User: How does this starting nanobody sit on its target, the group 1 truncated hemoglobin from Blepharisma stoltei?

Target: MATNFERVGGHNAVVALIDGLYSKILANPITAAAFAGKDVNHVKAMQVEYWSEWLGSGTPYTGRSMADGHRGLNLSKEQFDLVAGFLLATLRELNLDEAYVNAVMAHAGGLESEIINL

Starting design: QVQLQESGGGLVQAGGSLRLSCTVSGRTSRNYVLGWFRQAAGKGREFVAAMIVGYGFKYHTDSVKGRFTISKDSAKNTMYLQMNSLKPEDTAVYYCAHLKEFTDNITLSDVLNWGQGTQVTVSS

Co-folded model of the target and the binder:
Amino acid sequence: MATNFERVGGHNAVVALIDGLYSKILANPITAAAFAGKDVNHVKAMQVEYWSEWLGSGTPYTGRSMADGHRGLNLSKEQFDLVAGFLLATLRELNLDEAYVNAVMAHAGGLESEIINL
Amino acid sequence: QVQLQESGGGLVQAGGSLRLSCTVSGRTSRNYVLGWFRQAAGKGREFVAAMIVGYGFKYHTDSVKGRFTISKDSAKNTMYLQMNSLKPEDTAVYYCAHLKEFTDNITLSDVLNWGQGTQVTVSS
């Protein structure tokens, strides 16, 4: 059976998702502020690994836990919710089946407690 | 296309509270965006708040943050705007809207369709 990773278009599709997402994040002053002083290219690479593993790529995510990676960022609920909106917009630009859009959005929503409540 | 109908408007004194309702019917995707706009007399419609339905992702314009809360009842097809600490400058016709995007920079070009509006009047 093909993995979800393969079905969404593999590595290239995840890269396109993360590139599109971070383009929107960095263009918006509210969300861009969360990444001031950060190595955004490194962050994007870690996001590609994370979402690829979650989709079933078979390649392990090698970065820090979501909580550890976000410790000390002081992300606001407002910033988190805007990023979720950019994620939805990017997913729709990729024309994925609604089932995958729903799964990604639900998983992202479930990460809130690991990201904001530190 | 969704159909939208607002209710719950009325007259309230400054400092008071009011909850607007927007009944949603018709066919929607799972991940649709709803919002509230308002129009004061003699002015254009301005964005108030939006949400992505089903996940609790919300954005409120700066002038209402901390006072207004957008929400949706999962058991009913009803979106709400809870308005606390009301000010005379909140006086307007309030419209619910189906939106194509969820951002902090929502404009009229993002609106797919509107409700009919409900009047909120805040007396000093």

Advisor: It lies across a mostly helical surface. All structures and binding changes here are computed predictions, with no laboratory measurement. Numbering is sequential along each chain, not an antibody scheme.

In CDR1, Ser29, Arg30 and Asn31 meet target Leu88, Arg92 and Asn102. In CDR2, Tyr55 and Phe57 cover a largely hydrophobic patch around target Phe80, Ala84 and Met105, bordered by Asp81. In CDR3, Phe102 rests on target Asp81, Leu82 and Gly85, while binder Asp104 hydrogen-bonds to target Asn28.

User: What does N31D+G56Y+T103R do?

Advisor: It is predicted to impair binding greatly. Binder Asn31 originally hydrogen-bonds to target Asn102, Gly56 makes a backbone hydrogen bond to target Lys77, and Thr103 grazes target Leu82 and Phe86. The candidate cannot be placed reliably, so contacts do not reveal which substitution is responsible.

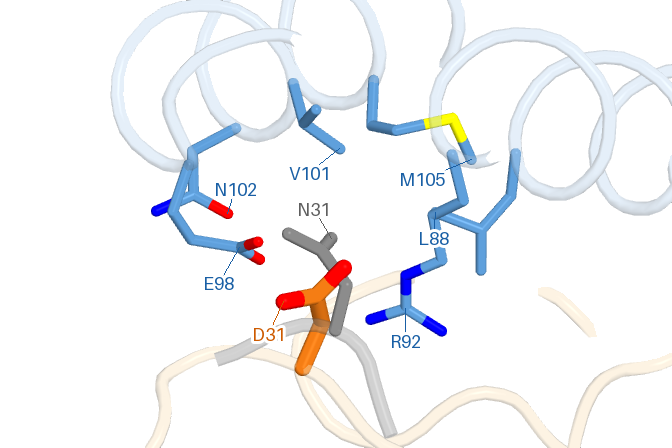
N31D overlaid on the earlier pose, with the old side chain gray, the new one orange, and target residues including Leu88, Arg92 and Asn102 blue. The close-ups each come from a single predicted structure, whose polar contacts are dashed; some don't hold up in repeat predictions, and the text doesn't count them.

User: And R30D+N31Y?

Advisor: This pair is expected to hurt. It replaces both binder residues touching target Asn102, reversing one charge and exchanging a small amide for a ring. The new pose is too uncertain to explain the loss, and the starting design remains the running best.

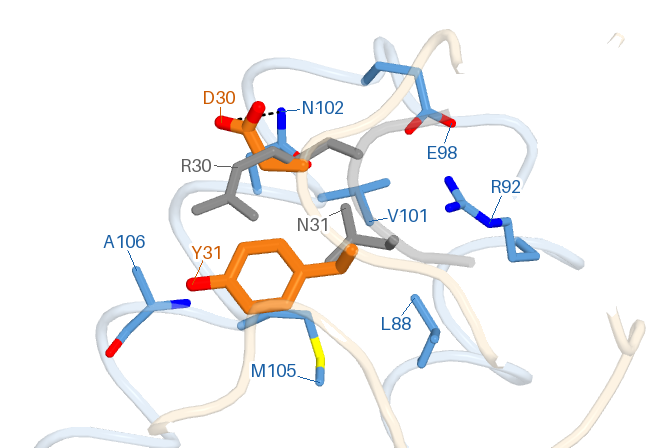
R30D+N31Y near target Leu88, Arg92, Asn102 and Met105.

User: What about R30D alone?

Advisor: That is predicted to improve binding. Binder Arg30 only leans against target Asn102, whereas Asp30 also hydrogen-bonds to it, plausibly because a short carboxylate suits the amide. This implicates N31Y in the previous loss, at least in that setting. R30D is carried forward.

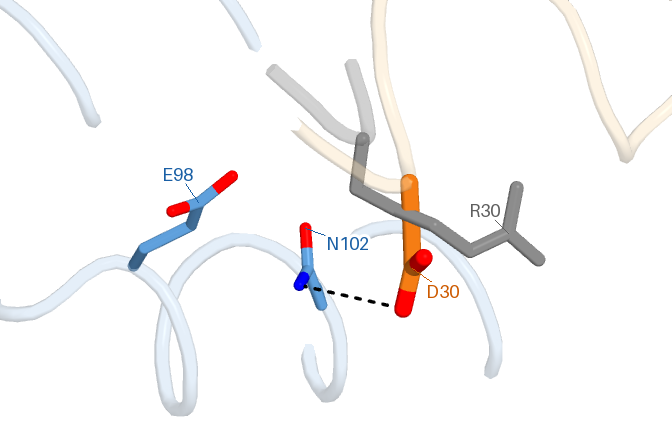
R30D beside target Glu98 and Asn102.

User: How does Y55T+F57Y+D104A fare?

Advisor: It is expected to hurt badly. The binder gives up a ring against target Met105 and Ala106, adds a hydroxyl to the ring against target Phe80, and loses the carboxylate that bonds to target Asn28. Any of these could matter, and no dependable pose emerges to separate them.

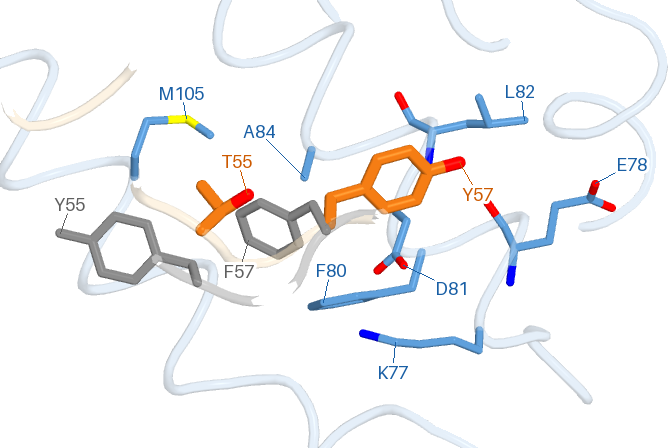
Y55T+F57Y overlaid on the earlier pose, near target Phe80, Asp81 and Met105.

User: What happens with Y55F+F57S+K58T?

Advisor: Binding is predicted to improve greatly, and this becomes the running best. Where binder Tyr55 touches target Met105 and Ala106, Phe55 nestles among Phe80, Ala84, Met105, Ala108 and Gly109. Binder Ser57 hydrogen-bonds to target Asp81, while Thr58 loses the backbone bond Lys58 makes there. Elsewhere, binder Ile52 shifts from target Leu88 to Ala84, and binder Glu101 gains a salt bridge to target Lys24.

The substitutions may cooperate: shrinking residue 57 vacates a hydrophobic patch, which ring 55 can fill without burying a hydroxyl.

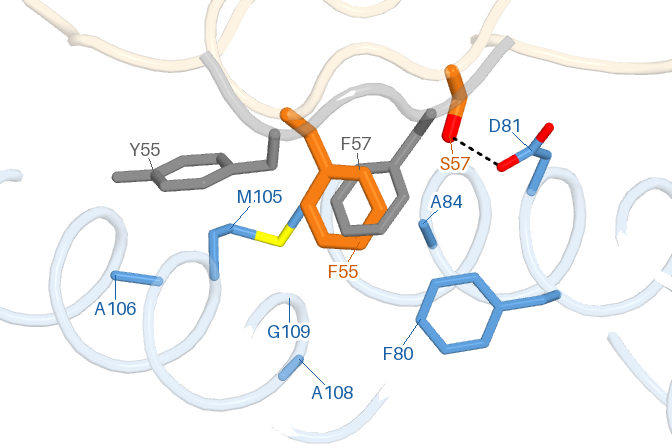
Y55F+F57S with target Phe80, Asp81, Ala84 and Met105.

User: And D30S?

Advisor: Predicted binding is essentially unchanged. Binder Ser30 still hydrogen-bonds to target Asn102, suggesting that either small polar residue serves. The salt bridge from binder Glu101 to target Lys24 disappears at no evident cost. Asp30 stays.

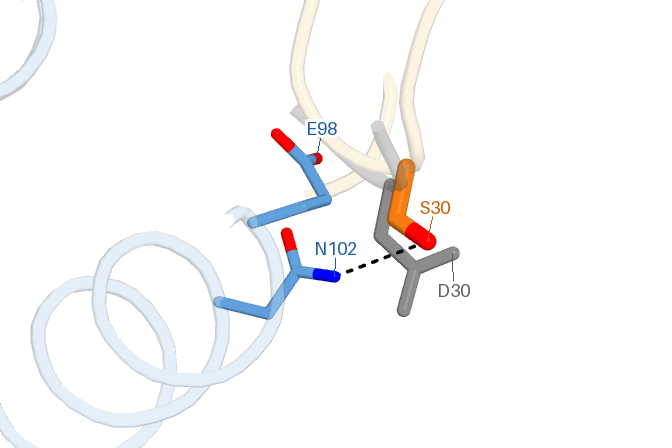
D30S beside target Glu98 and Asn102.

User: What does T58Y+F102L do?

Advisor: The pair is expected to hurt. Binder residue 58 only brushes target Asp81 either way. Binder Phe102 lies against target Asp81, Leu82 and Gly85, whereas Leu102 hardly reaches that surface. A branched side chain may fit less well than a flat ring, but neither substitution is isolated.

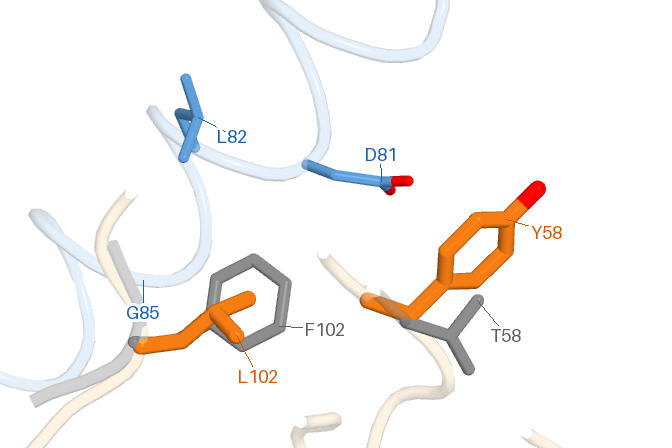
T58Y+F102L near target Asp81, Leu82 and Gly85.

User: How about F55L+E101A+D104Y?

Advisor: This candidate is predicted to impair binding severely. It removes the binder's ring from the target Phe80 patch, along with the carboxylates that pair with target Lys24 and Asn28. Without a trustworthy pose, the damage cannot be apportioned.

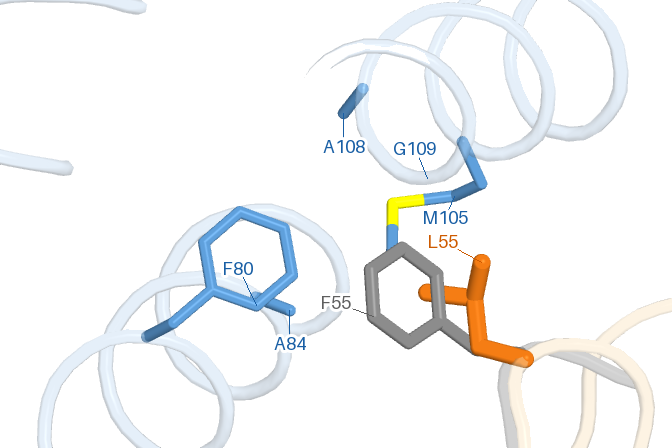
F55L among target Phe80, Ala84, Met105, Ala108 and Gly109.

User: What about S29K+N31Y?

Advisor: Together they are expected to help, and both enter the running best. Binder Tyr31 keeps Asn31's contacts with target Leu88 and Met105 and its backbone bond to Arg92, and adds packing against Asn102. Binder Lys29 trades serine's hydrogen bonds to target Arg92 and Glu98 for contact with Glu98, close to Arg92's like charge.

The ring's broader coverage may outweigh that repulsion. Since N31Y also appears in an earlier losing candidate, its value seems to depend on Lys29 or the remodelled CDR2.

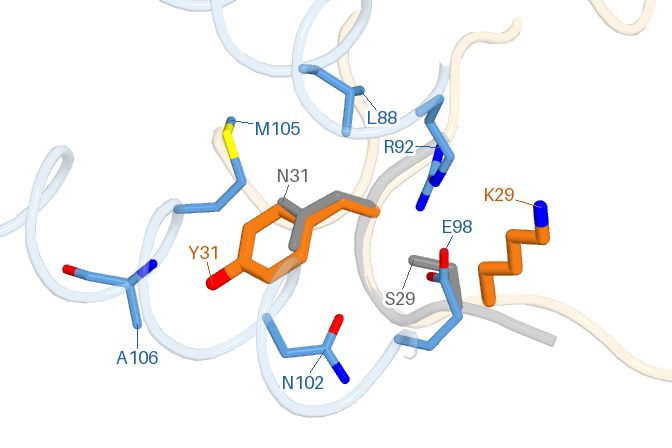
S29K+N31Y with target Leu88, Arg92, Glu98 and Asn102.

User: And S57F?

Advisor: It is predicted to impair binding sharply. Binder Phe57 touches target Phe80, Asp81, Ala84 and Glu112, but the hydrogen bond to Asp81 goes, and binder Phe55 loses contact with target Phe80. The two rings appear to compete for one patch, so extra contact at one position can cost a neighbour its fit.

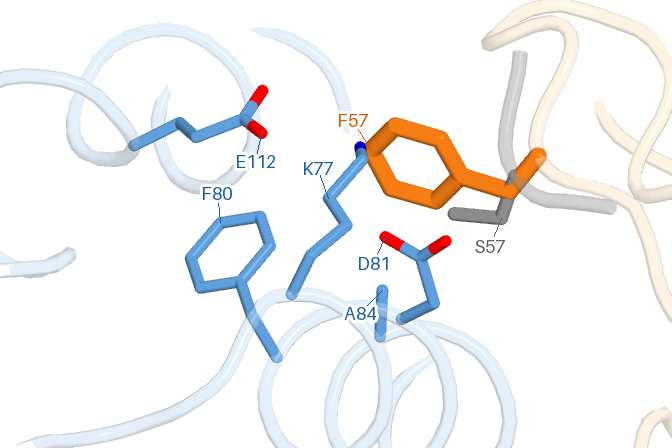
S57F near target Phe80, Asp81, Ala84 and Glu112.

User: How does K29F+T58K+F102G fare?

Advisor: This combination is expected to hurt. Binder Phe29 lies against target Arg92 and Glu98 without lysine's repulsion, and binder residue 58 still only skims target Asp81. Binder Gly102 makes no lasting contact, and Asp104 slips off target Ile30. Glycine may loosen CDR3, though its effect is not isolated.

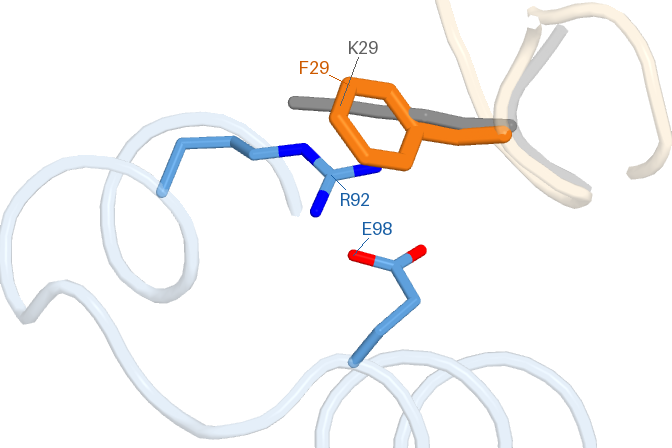
K29F beside target Arg92 and Glu98.

User: What happens with Y31L+F102W+T103Y?

Advisor: It is expected to hurt greatly. The binder loses its ring against target Leu88, Asn102 and Met105, while two adjacent CDR3 residues grow near target Gly85 and Phe86. Crowding is possible, but the pose is too uncertain to show it.

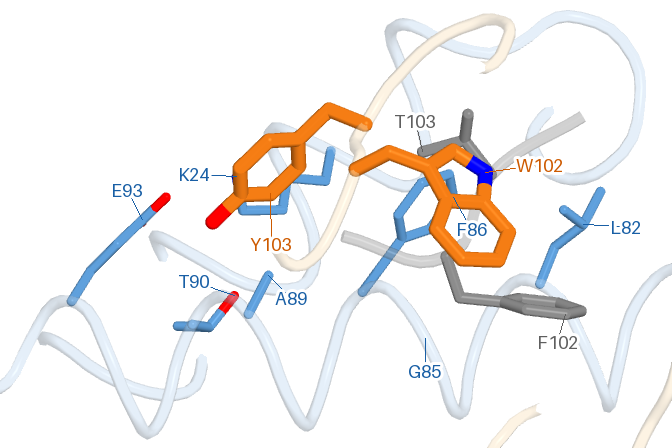
F102W+T103Y overlaid on the earlier pose, near target Leu82, Gly85, Phe86 and Ala89.

User: And K29H+S57F?

Advisor: These are predicted to impair binding heavily. Binder His29 removes the like charge near target Arg92 and hydrogen-bonds to Glu98. However, binder Phe57 again forfeits the bond to target Asp81, and Phe55 again leaves target Phe80. Given its effect alone, S57F is the likely cause.

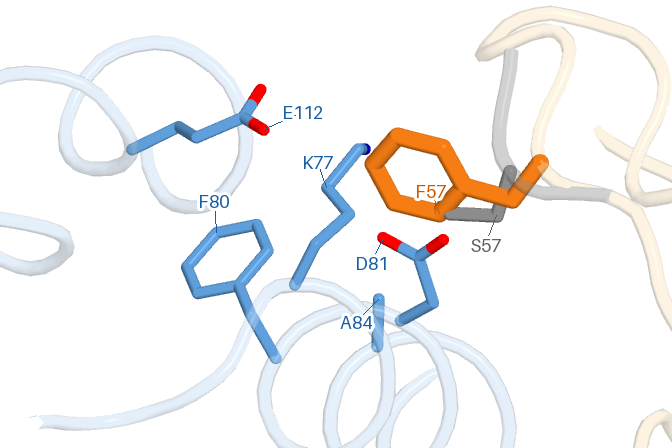
S57F with target Lys77, Phe80, Asp81 and Ala84.

User: What does E101Q+T103S+D104F do?

Advisor: It is expected to hurt severely, and no reliable pose results. Binder Gln101 removes a charge near target Glu93, Ser103 trims a marginal contact, and Phe104 cannot form aspartate's bond to target Asn28. Every candidate so far that replaces binder Asp104 fares very poorly, though always alongside other substitutions.

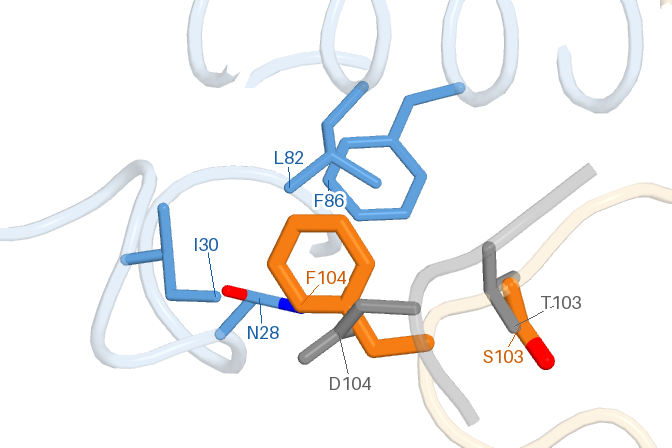
T103S+D104F overlaid on the earlier pose, near target Asn28, Ile30, Leu82 and Phe86.

User: How about E101N?

Advisor: Binding is predicted to stay about level. Binder Glu101 rests on target Ala89 near the like-charged Glu93, while neutral Asn101 scarcely reaches Ala89. Reduced repulsion may offset reduced packing, or neither may matter much. Glu101 stays.

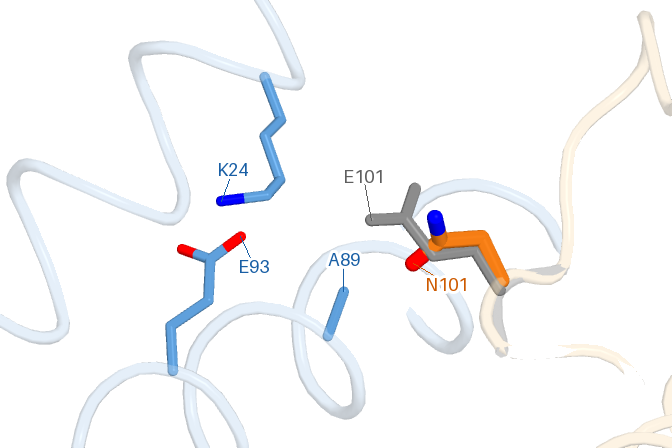
E101N near target Lys24, Ala89 and Glu93.

User: And Y31K?

Advisor: That substitution is predicted to impair binding. Binder Lys31 retains the contacts with target Leu88 and Met105 and the backbone bond to Arg92, but loses Asn102. A flexible, positive chain probably suits this surface beside an arginine less well than a broad ring does.

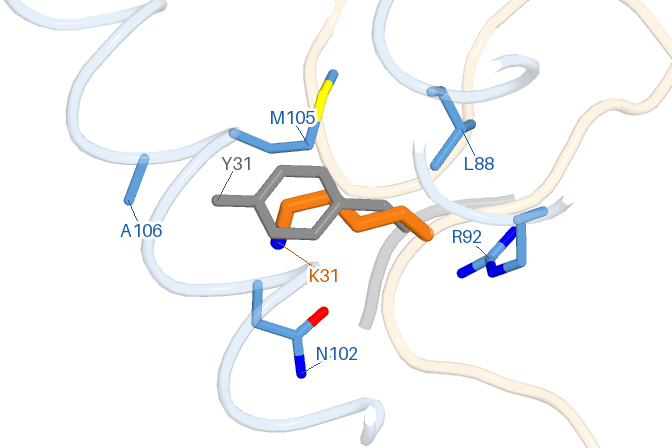
Y31K with target Leu88, Arg92, Asn102 and Met105.

User: What about S57M+F102G?

Advisor: The pair is expected to hurt a great deal. Binder Met57 touches target Phe80 and Asp81 without serine's hydrogen bond. Binder Gly102 only grazes the helix, and Asp104 loses its packing against target Ile30 and Leu82. Both substitutions may contribute, with methionine echoing the trouble with bulk at 57.

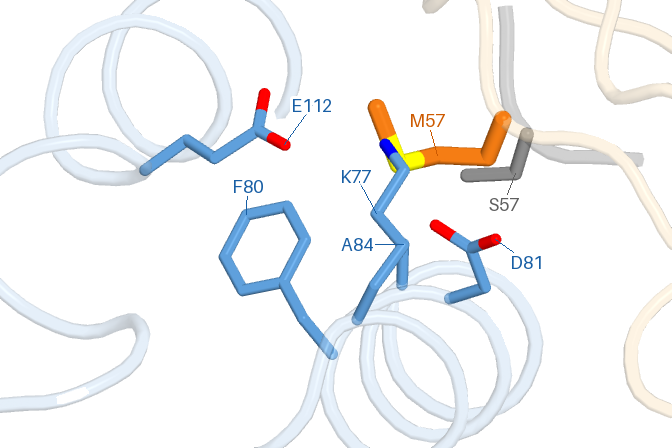
S57M near target Phe80, Asp81 and Ala84.

User: How does F102H fare?

Advisor: It is expected to make little difference, so Phe102 stays. Binder His102 has no persistent target contact, and Asp104 loses its packing, but binder Tyr59 gains contacts with target Asp81 and Leu82. Similar gains accompany Gly102 in losing candidates, so the contacts do not fully explain this tolerance. A modest ring may help shape the loop.

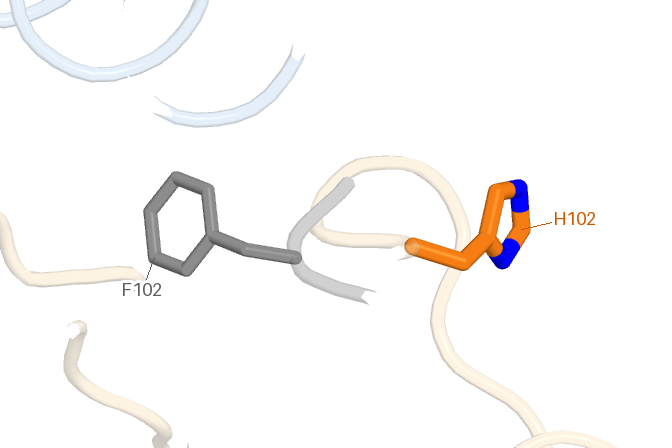
F102H with the old binder overlaid on the new pose, and no target residue close enough to draw.

User: Which design is best overall?

Advisor: The one carrying S29K+R30D+N31Y+Y55F+F57S+K58T. These substitutions are predicted to improve binding greatly over the start, and the interface is modelled with confidence.

Final design: QVQLQESGGGLVQAGGSLRLSCTVSGRTKDYYVLGWFRQAAGKGREFVAAMIVGFGSTYHTDSVKGRFTISKDSAKNTMYLQMNSLKPEDTAVYYCAHLKEFTDNITLSDVLNWGQGTQVTVSS

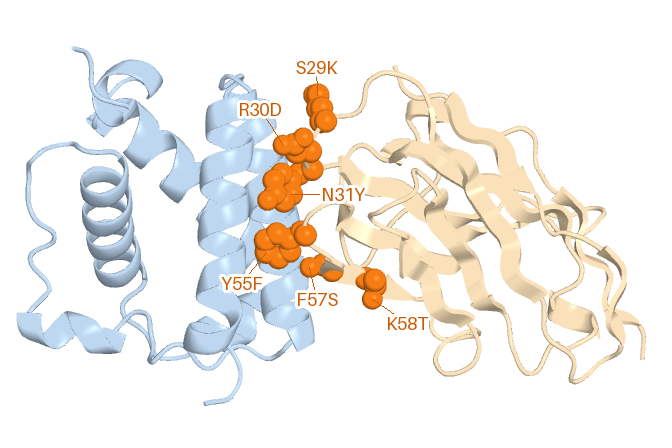
The final complex, with the target pale blue, the binder pale orange, and side chains that differ from the start as orange spheres.

User: What does this target want from a binder?

Advisor: The predictions favor Phe55 in the target's hydrophobic patch around Phe80, Ala84 and Met105, with a small, polar Ser57 bonding to target Asp81. In this setting they favor Tyr31 across target Leu88, Asn102 and Met105, and aspartate or serine at binder position 30 bonding to target Asn102.

In CDR3, they favor phenylalanine or histidine at 102 and, less certainly, keeping Asp104 for its bond to target Asn28. Binder position 101 accepts glutamate or asparagine, while preferences at 29 and 58 are never isolated. The predictions argue against arginine at binder position 30, lysine at 31, probably glycine at 102, and above all a bulky residue at 57 beside Phe55.